Biochemist: The target is MJ0859, an uncharacterized protein from Methanocaldococcus jannaschii: MNIMRIPRLYVENAEKHEGRKVVIENGGKVIKFLDKDEEYEGDGKVLYQVIYDDFDNYVLMGTVTKDMIIEYEVGGVRQITYIKKGTKLLEIPAEGYKVYPIVDFGCRILGGHRIAALQSRKGDIRFVNTPVNGIVLFLKEVPAKRENYVFYILPEEEIKFEEE

The starting design is a 77-residue minibinder: SPHRFVSLAEAREILRDNRDLLRLLHEQGVSFEEMKAAIRQAFEDRGVNLTEDQLDLGVELVNAAFDNGKDDEFFNG

This is the structural model for those sequences.
């Protein structure tokens, strides 16, 4: 049984934050997580928890507006993803009479693979494929007359790798 | 959330519709805040309320596009 928890989103210079914090070093490696009232004295950069469902408030023209850490929990396994300000995401729309996402946030995807099924009113099925390898960061349900989703993909080449 | 979703395509269209104004402001060397106000207004005219972080990035992207001579690519995709 896989239990999906709502991801935790941490951003730099949050105007309003009510929750946990994360301290990162150069390149986005997590040093430690802090509770709301814990203080950090050190050289690391502090990111502040914000509402994950507001993820798209931190994107413009596919570009991320703030350094961020997203904490996913998939099947009991924690995954930490760092996204640097200025990173270009791939936004993939999925629009139809009915839309069935095949992948979810936190999932690793491979280029050419299906990420959603689209169903017409008459029942015909089409697929939306990802053109790149990467990680699904967020899935936005867009208000519209037909079902409309946008997948926010972190392409594999944008995943930051720290030198050891 | 008080902010409206804006797709990449819609954001590009809004900026493209204001390209001549943004170029003029950039050529005149207006401040970061003056360019920010112009971008805010362009989106508000289309019913979109960007966050301050989105606006700050918008200014950076627009200025960089003009500074590097890549505005054709930026505005037209």

How does it sit?

Structural biologist: Binder L8, A11 and R12 in helix 1, with F74 in helix 4, gather around target M61, a loop residue. In binder helix 3, Q54 hydrogen-bonds to the target backbone at D56 and V59, L57 rests against target T63 and T65, and D53 and E60 form salt bridges with target K66 and K85, respectively. Binder F5 lies on target strand residues K140, V142 and V150. Every structure and binding effect here is computed, not measured.

Biochemist: Take L8F+R12I, replacing residues that touch target M61. Is the target predicted to be bound more firmly?

Structural biologist: No, less firmly, so the starting design remains our reference, the design each mutant builds on. No reliable pose emerges, so contacts cannot explain the loss.

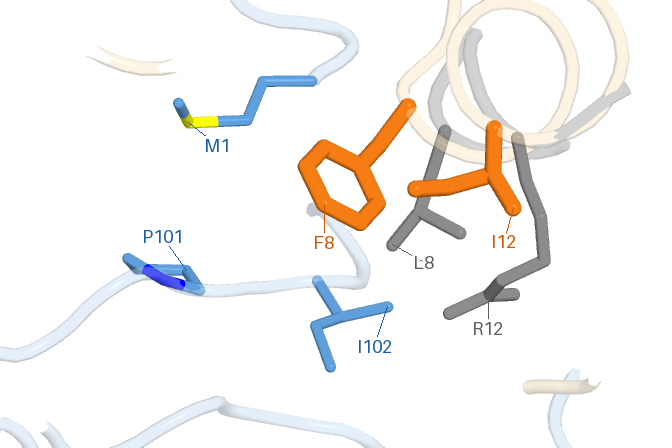
L8F+R12I near target M1, P101 and I102, with the old binder overlaid on the new pose, old side chains gray, new ones orange and target residues blue. Here and below, any dashes link polar atoms that lie close in one sampled model; some don't hold up in repeat predictions, and the text doesn't count them.

Biochemist: In L21R+F74L, binder L21 has no stable target contact, while F74 touches target M61. How would you classify the effect on predicted binding?

Structural biologist: Increased, and this becomes the reference. Binder L74 still meets target M61, and R21 makes no lasting contact. Leucine may fit the methionine better, or arginine may help indirectly.

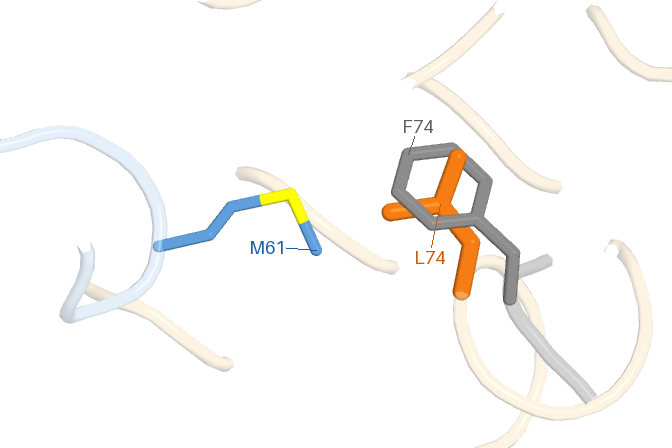
F74L beside target M61.

Biochemist: Binder F5 now touches target D56, K140, V142 and V150, while L8 touches target M61 and makes a backbone hydrogen bond to target E91. Would F5Y+L8K lose grip?

Structural biologist: No, its predicted grip stays about the same, and the reference stands. Binder Y5 keeps only target K140 and V142, while K8 keeps M61 but loses the hydrogen bond. The retained ring and lysine's hydrocarbon stem may preserve enough packing.

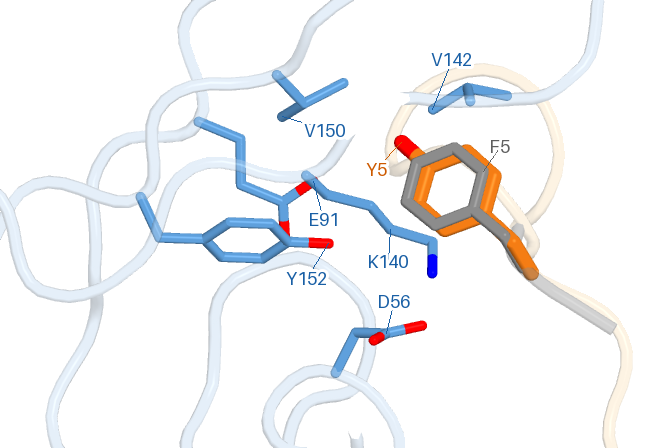
F5Y among target D56, K140, V142 and V150.

Biochemist: Binder D53 pairs with target K66, and Q54 contacts target N57 and L60 besides bonding to the backbone. Does D53G+Q54M hold more firmly?

Structural biologist: No, far less firmly in the prediction, and its placement is uncertain. Glycine cannot form the salt bridge and may weaken the helix, while methionine lacks glutamine's hydrogen-bonding amide. Either could be responsible.

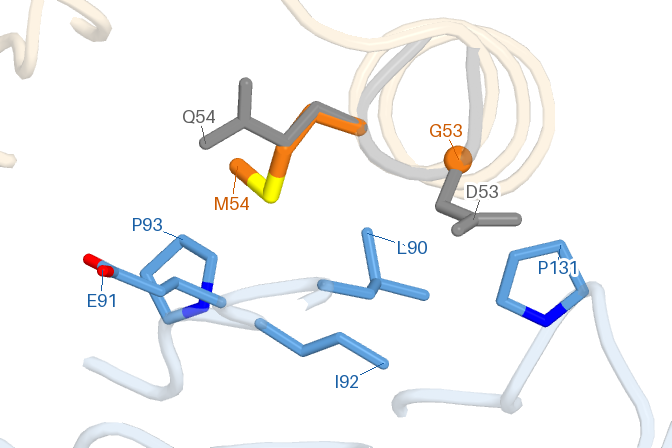
D53G+Q54M near target L90, E91 and I92, with the old binder overlaid on the new pose.

Biochemist: R12Y+Q54L replaces the arginine on target M61 and that same glutamine. Is binding increased, decreased or unchanged?

Structural biologist: Predicted binding is greatly decreased, with no dependable pose. Leucine's side chain cannot hydrogen-bond to the target backbone, a plausible cause, though the tyrosine may contribute.

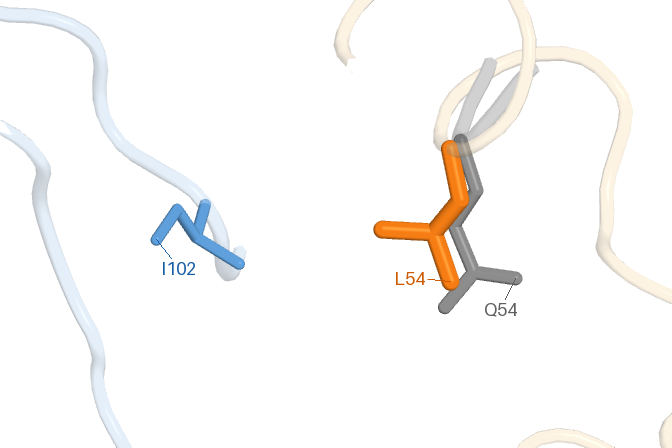
Q54L near target I102, with the old binder superimposed on the new pose.

Biochemist: Would R12N+Q54L, altering those same contacts with target M61 and the backbone, lose grip?

Structural biologist: Yes, its computed grip loosens sharply, again without a trustworthy pose. A small polar residue at binder position 12 fares like a large aromatic one, which points toward the shared Q54L, although both mutants also lose the arginine.

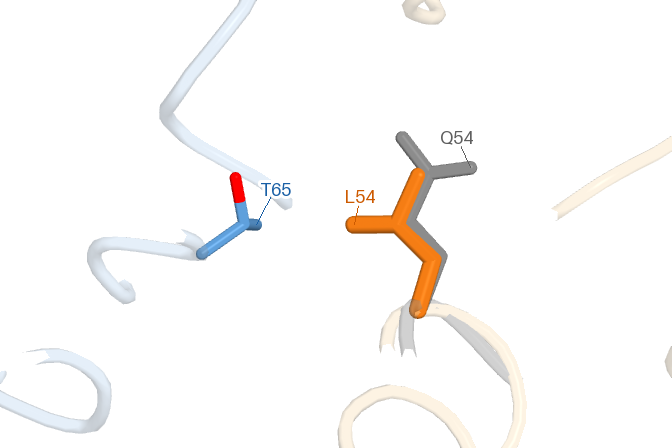
Q54L near target T65, with the old binder laid over the new pose.

Biochemist: Binder S7 grazes target E91, L8 contacts target M61 and E91, and E60 pairs with target K85. I'm curious whether S7R+L8Y+E60D binds more firmly.

Structural biologist: No, it is predicted to bind less firmly. Binder R7 gains a hydrogen bond to target N148, and Y8 keeps M61 but loses the E91 bond. Binder D60 scarcely reaches target K85, and Q54 loses its packing against target N57. Aspartate may be too short for the salt bridge.

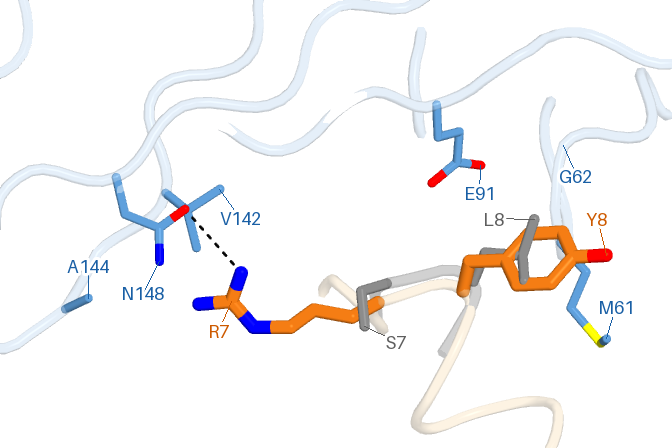
S7R+L8Y with target M61, E91 and N148.

Biochemist: L8E+L57V changes the leucine at target M61 and E91, and the one on target T63 and T65. How do you classify its effect?

Structural biologist: A large increase in predicted binding, making this the reference. Binder E8 still touches target M61 and gains a salt bridge to K88, despite losing the backbone bond and lying near the like-charged E91. Binder V57 keeps both threonines. The new charge pair may help, and compact valine may suit that surface, but neither mutation is isolated.

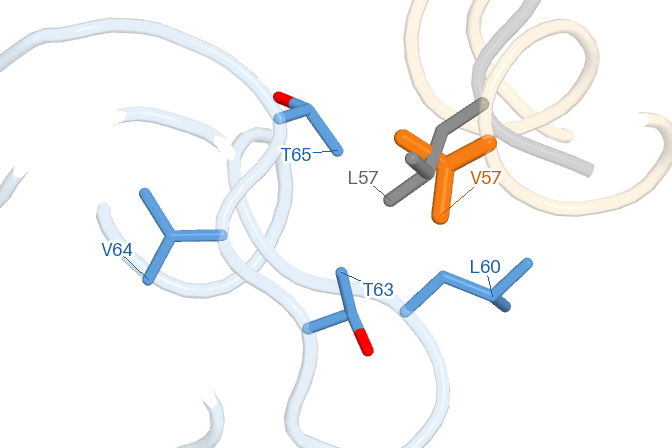
L57V against target L60, T63, V64 and T65.

Biochemist: Would Q54M+V57I, changing the backbone-bonding glutamine and the valine on those threonines, loosen the hold?

Structural biologist: Yes, the modelled hold loosens greatly. Binder M54 touches target N57 and T65 without the hydrogen bonds, while I57 keeps the threonines. Binder E8 loses target M61 and K88, although R4 gains a salt bridge to target E15. Losing the amide may let the whole interface shift.

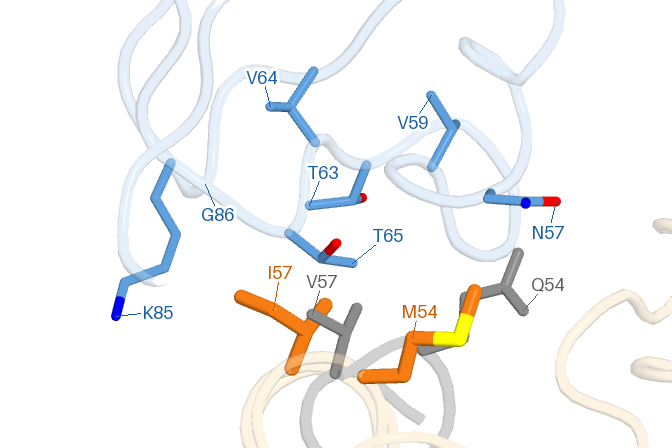
Q54M+V57I with target N57, V59, T63 and T65.

Biochemist: L24A+K70E+D71E changes residues in helices 1 and 4 that have no persistent target contact. Is the target held more firmly?

Structural biologist: Yes, slightly, by prediction, and this is the new reference. The replacements make no consistent contact either, so the interface does not explain the gain.

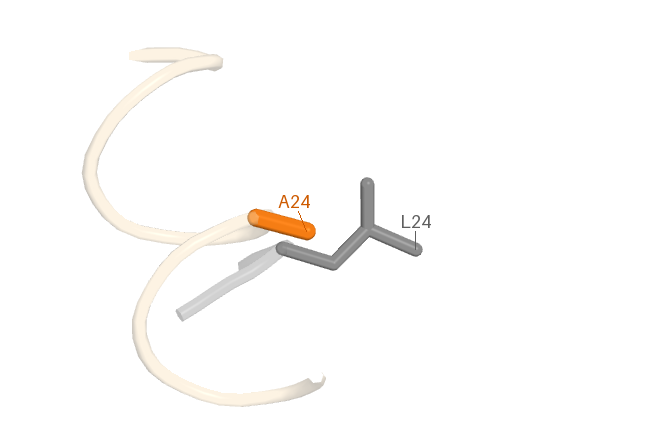
L24A, with no target residue near enough to draw.

Biochemist: Classify R12F+V57I, where binder R12 lies on target M61 and V57 on target T63 and T65.

Structural biologist: Expected binding is greatly decreased. Both new residues keep those partners, and I57 also reaches target K85. However, binder L74 loses target M61, and F5 loses target D56. Bulkier groups may push other parts of the binder out of place.

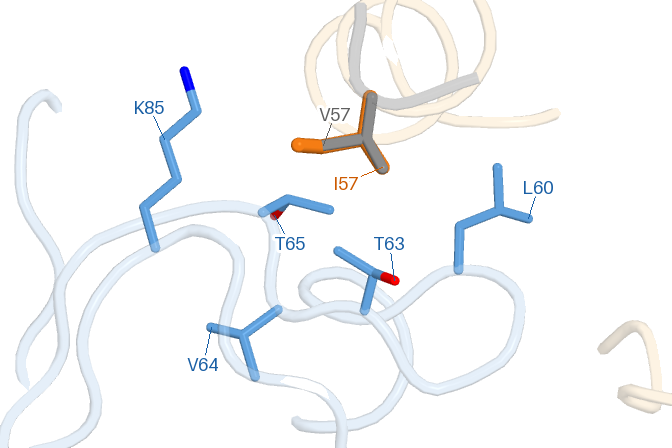
V57I beside target T63, T65 and K85.

Biochemist: Binder H3, in a loop, touches and hydrogen-bonds to target N57, F32 in helix 2 has no regular target partner, and V57 sits on the threonines. Would H3N+F32H+V57L lose grip?

Structural biologist: Yes, its predicted grip loosens. Binder N3 keeps the hydrogen bond without the packing, H32 gains no stable contact, L57 keeps the threonines, and F5 loses target D56. Losing histidine's ring or restoring the larger leucine may be costly, and F32H could disturb the fold.

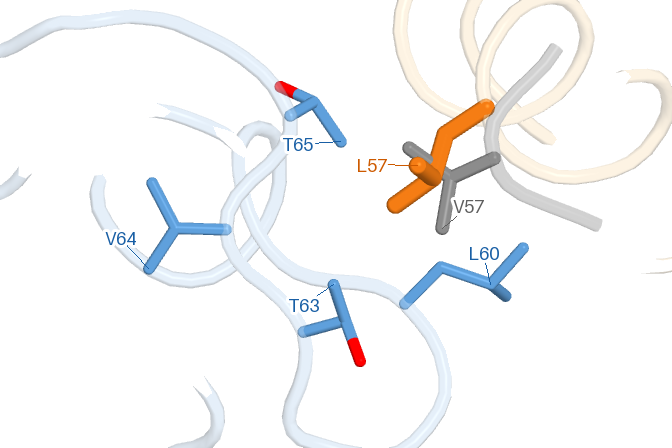
V57L against target L60, T63, V64 and T65.

Biochemist: Does H3E+V57Y, at those same contacts with target N57, T63 and T65, bind more firmly than the reference?

Structural biologist: No, less firmly, as modelled. Binder E3 leaves target N57 and only brushes V142 and P143. Binder Y57 touches the threonines and target K85, while Q54 loses target L60 and D53 nears the like-charged target E15. Binder E8 gains a backbone bond to target E91, but the lost histidine contact and the tyrosine's bulk probably outweigh it.

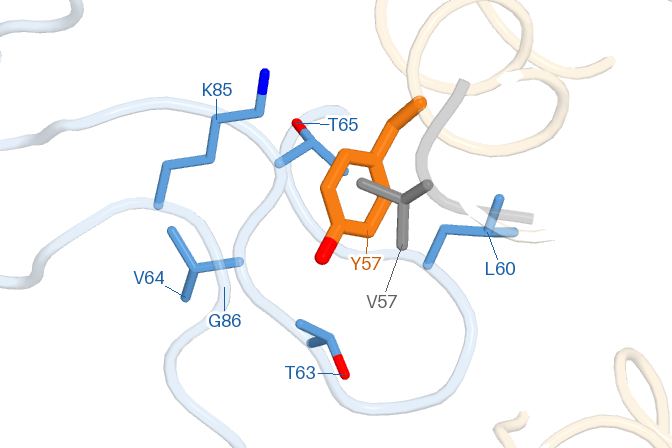
V57Y with target T63, T65, K85 and G86.

Biochemist: R12L+Q54H replaces the arginine on target M61 and the glutamine bonded to target D56 and V59. Is binding increased, decreased or unchanged?

Structural biologist: Predicted binding is sharply decreased, and the pose is unresolved. Histidine can hydrogen-bond, but perhaps not with glutamine's reach and geometry. R12L may share the blame.

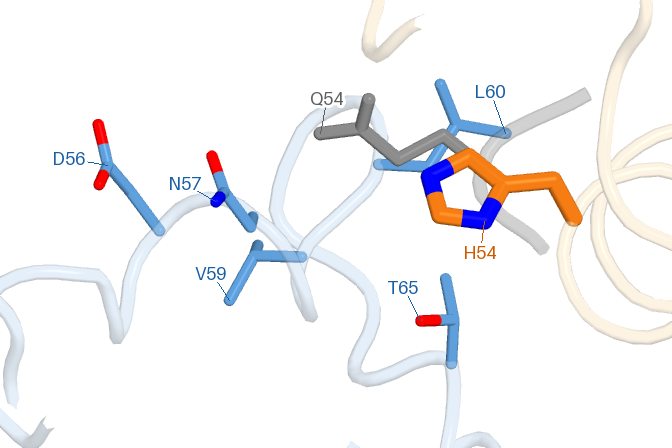
Q54H near target D56, N57, V59 and L60, with the old binder overlaid on the new pose.

Biochemist: Which design comes out best overall?

Structural biologist: The one carrying L8E+L21R+L24A+L57V+K70E+D71E+F74L. Its interface is confidently modelled, and it is predicted to bind far better than the start: SPHRFVSEAEAREILRDNRDRLRALHEQGVSFEEMKAAIRQAFEDRGVNLTEDQLDVGVELVNAAFDNGEEDELFNG

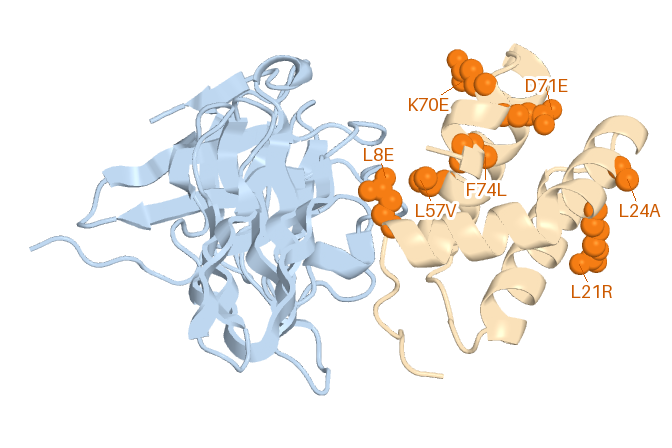
The final complex, with the target pale blue, the binder pale orange and side chains that differ from the start as orange spheres.

Biochemist: What does this target want from a binder?

Structural biologist: The predictions favor glutamine at binder position 54, bonding to the target backbone at D56 and V59. Every mutant replacing it fares far worse, though each carries another mutation too. They also favor surrounding target M61 with aliphatic groups: binder A11, L15 and L74, plus the stems of E8 and R12.

Acidic residues at binder positions 8 and 53 suit target K88 and K66, and compact valine at 57 suits target T63 and T65. The favored design also keeps binder H3 on target N57 and an aromatic ring at position 5 over the target's strands.

The predictions argue against replacing binder Q54, R12 or H3, enlarging V57, or shortening E60. Because the mutations always come in combinations, each of these preferences is an inference.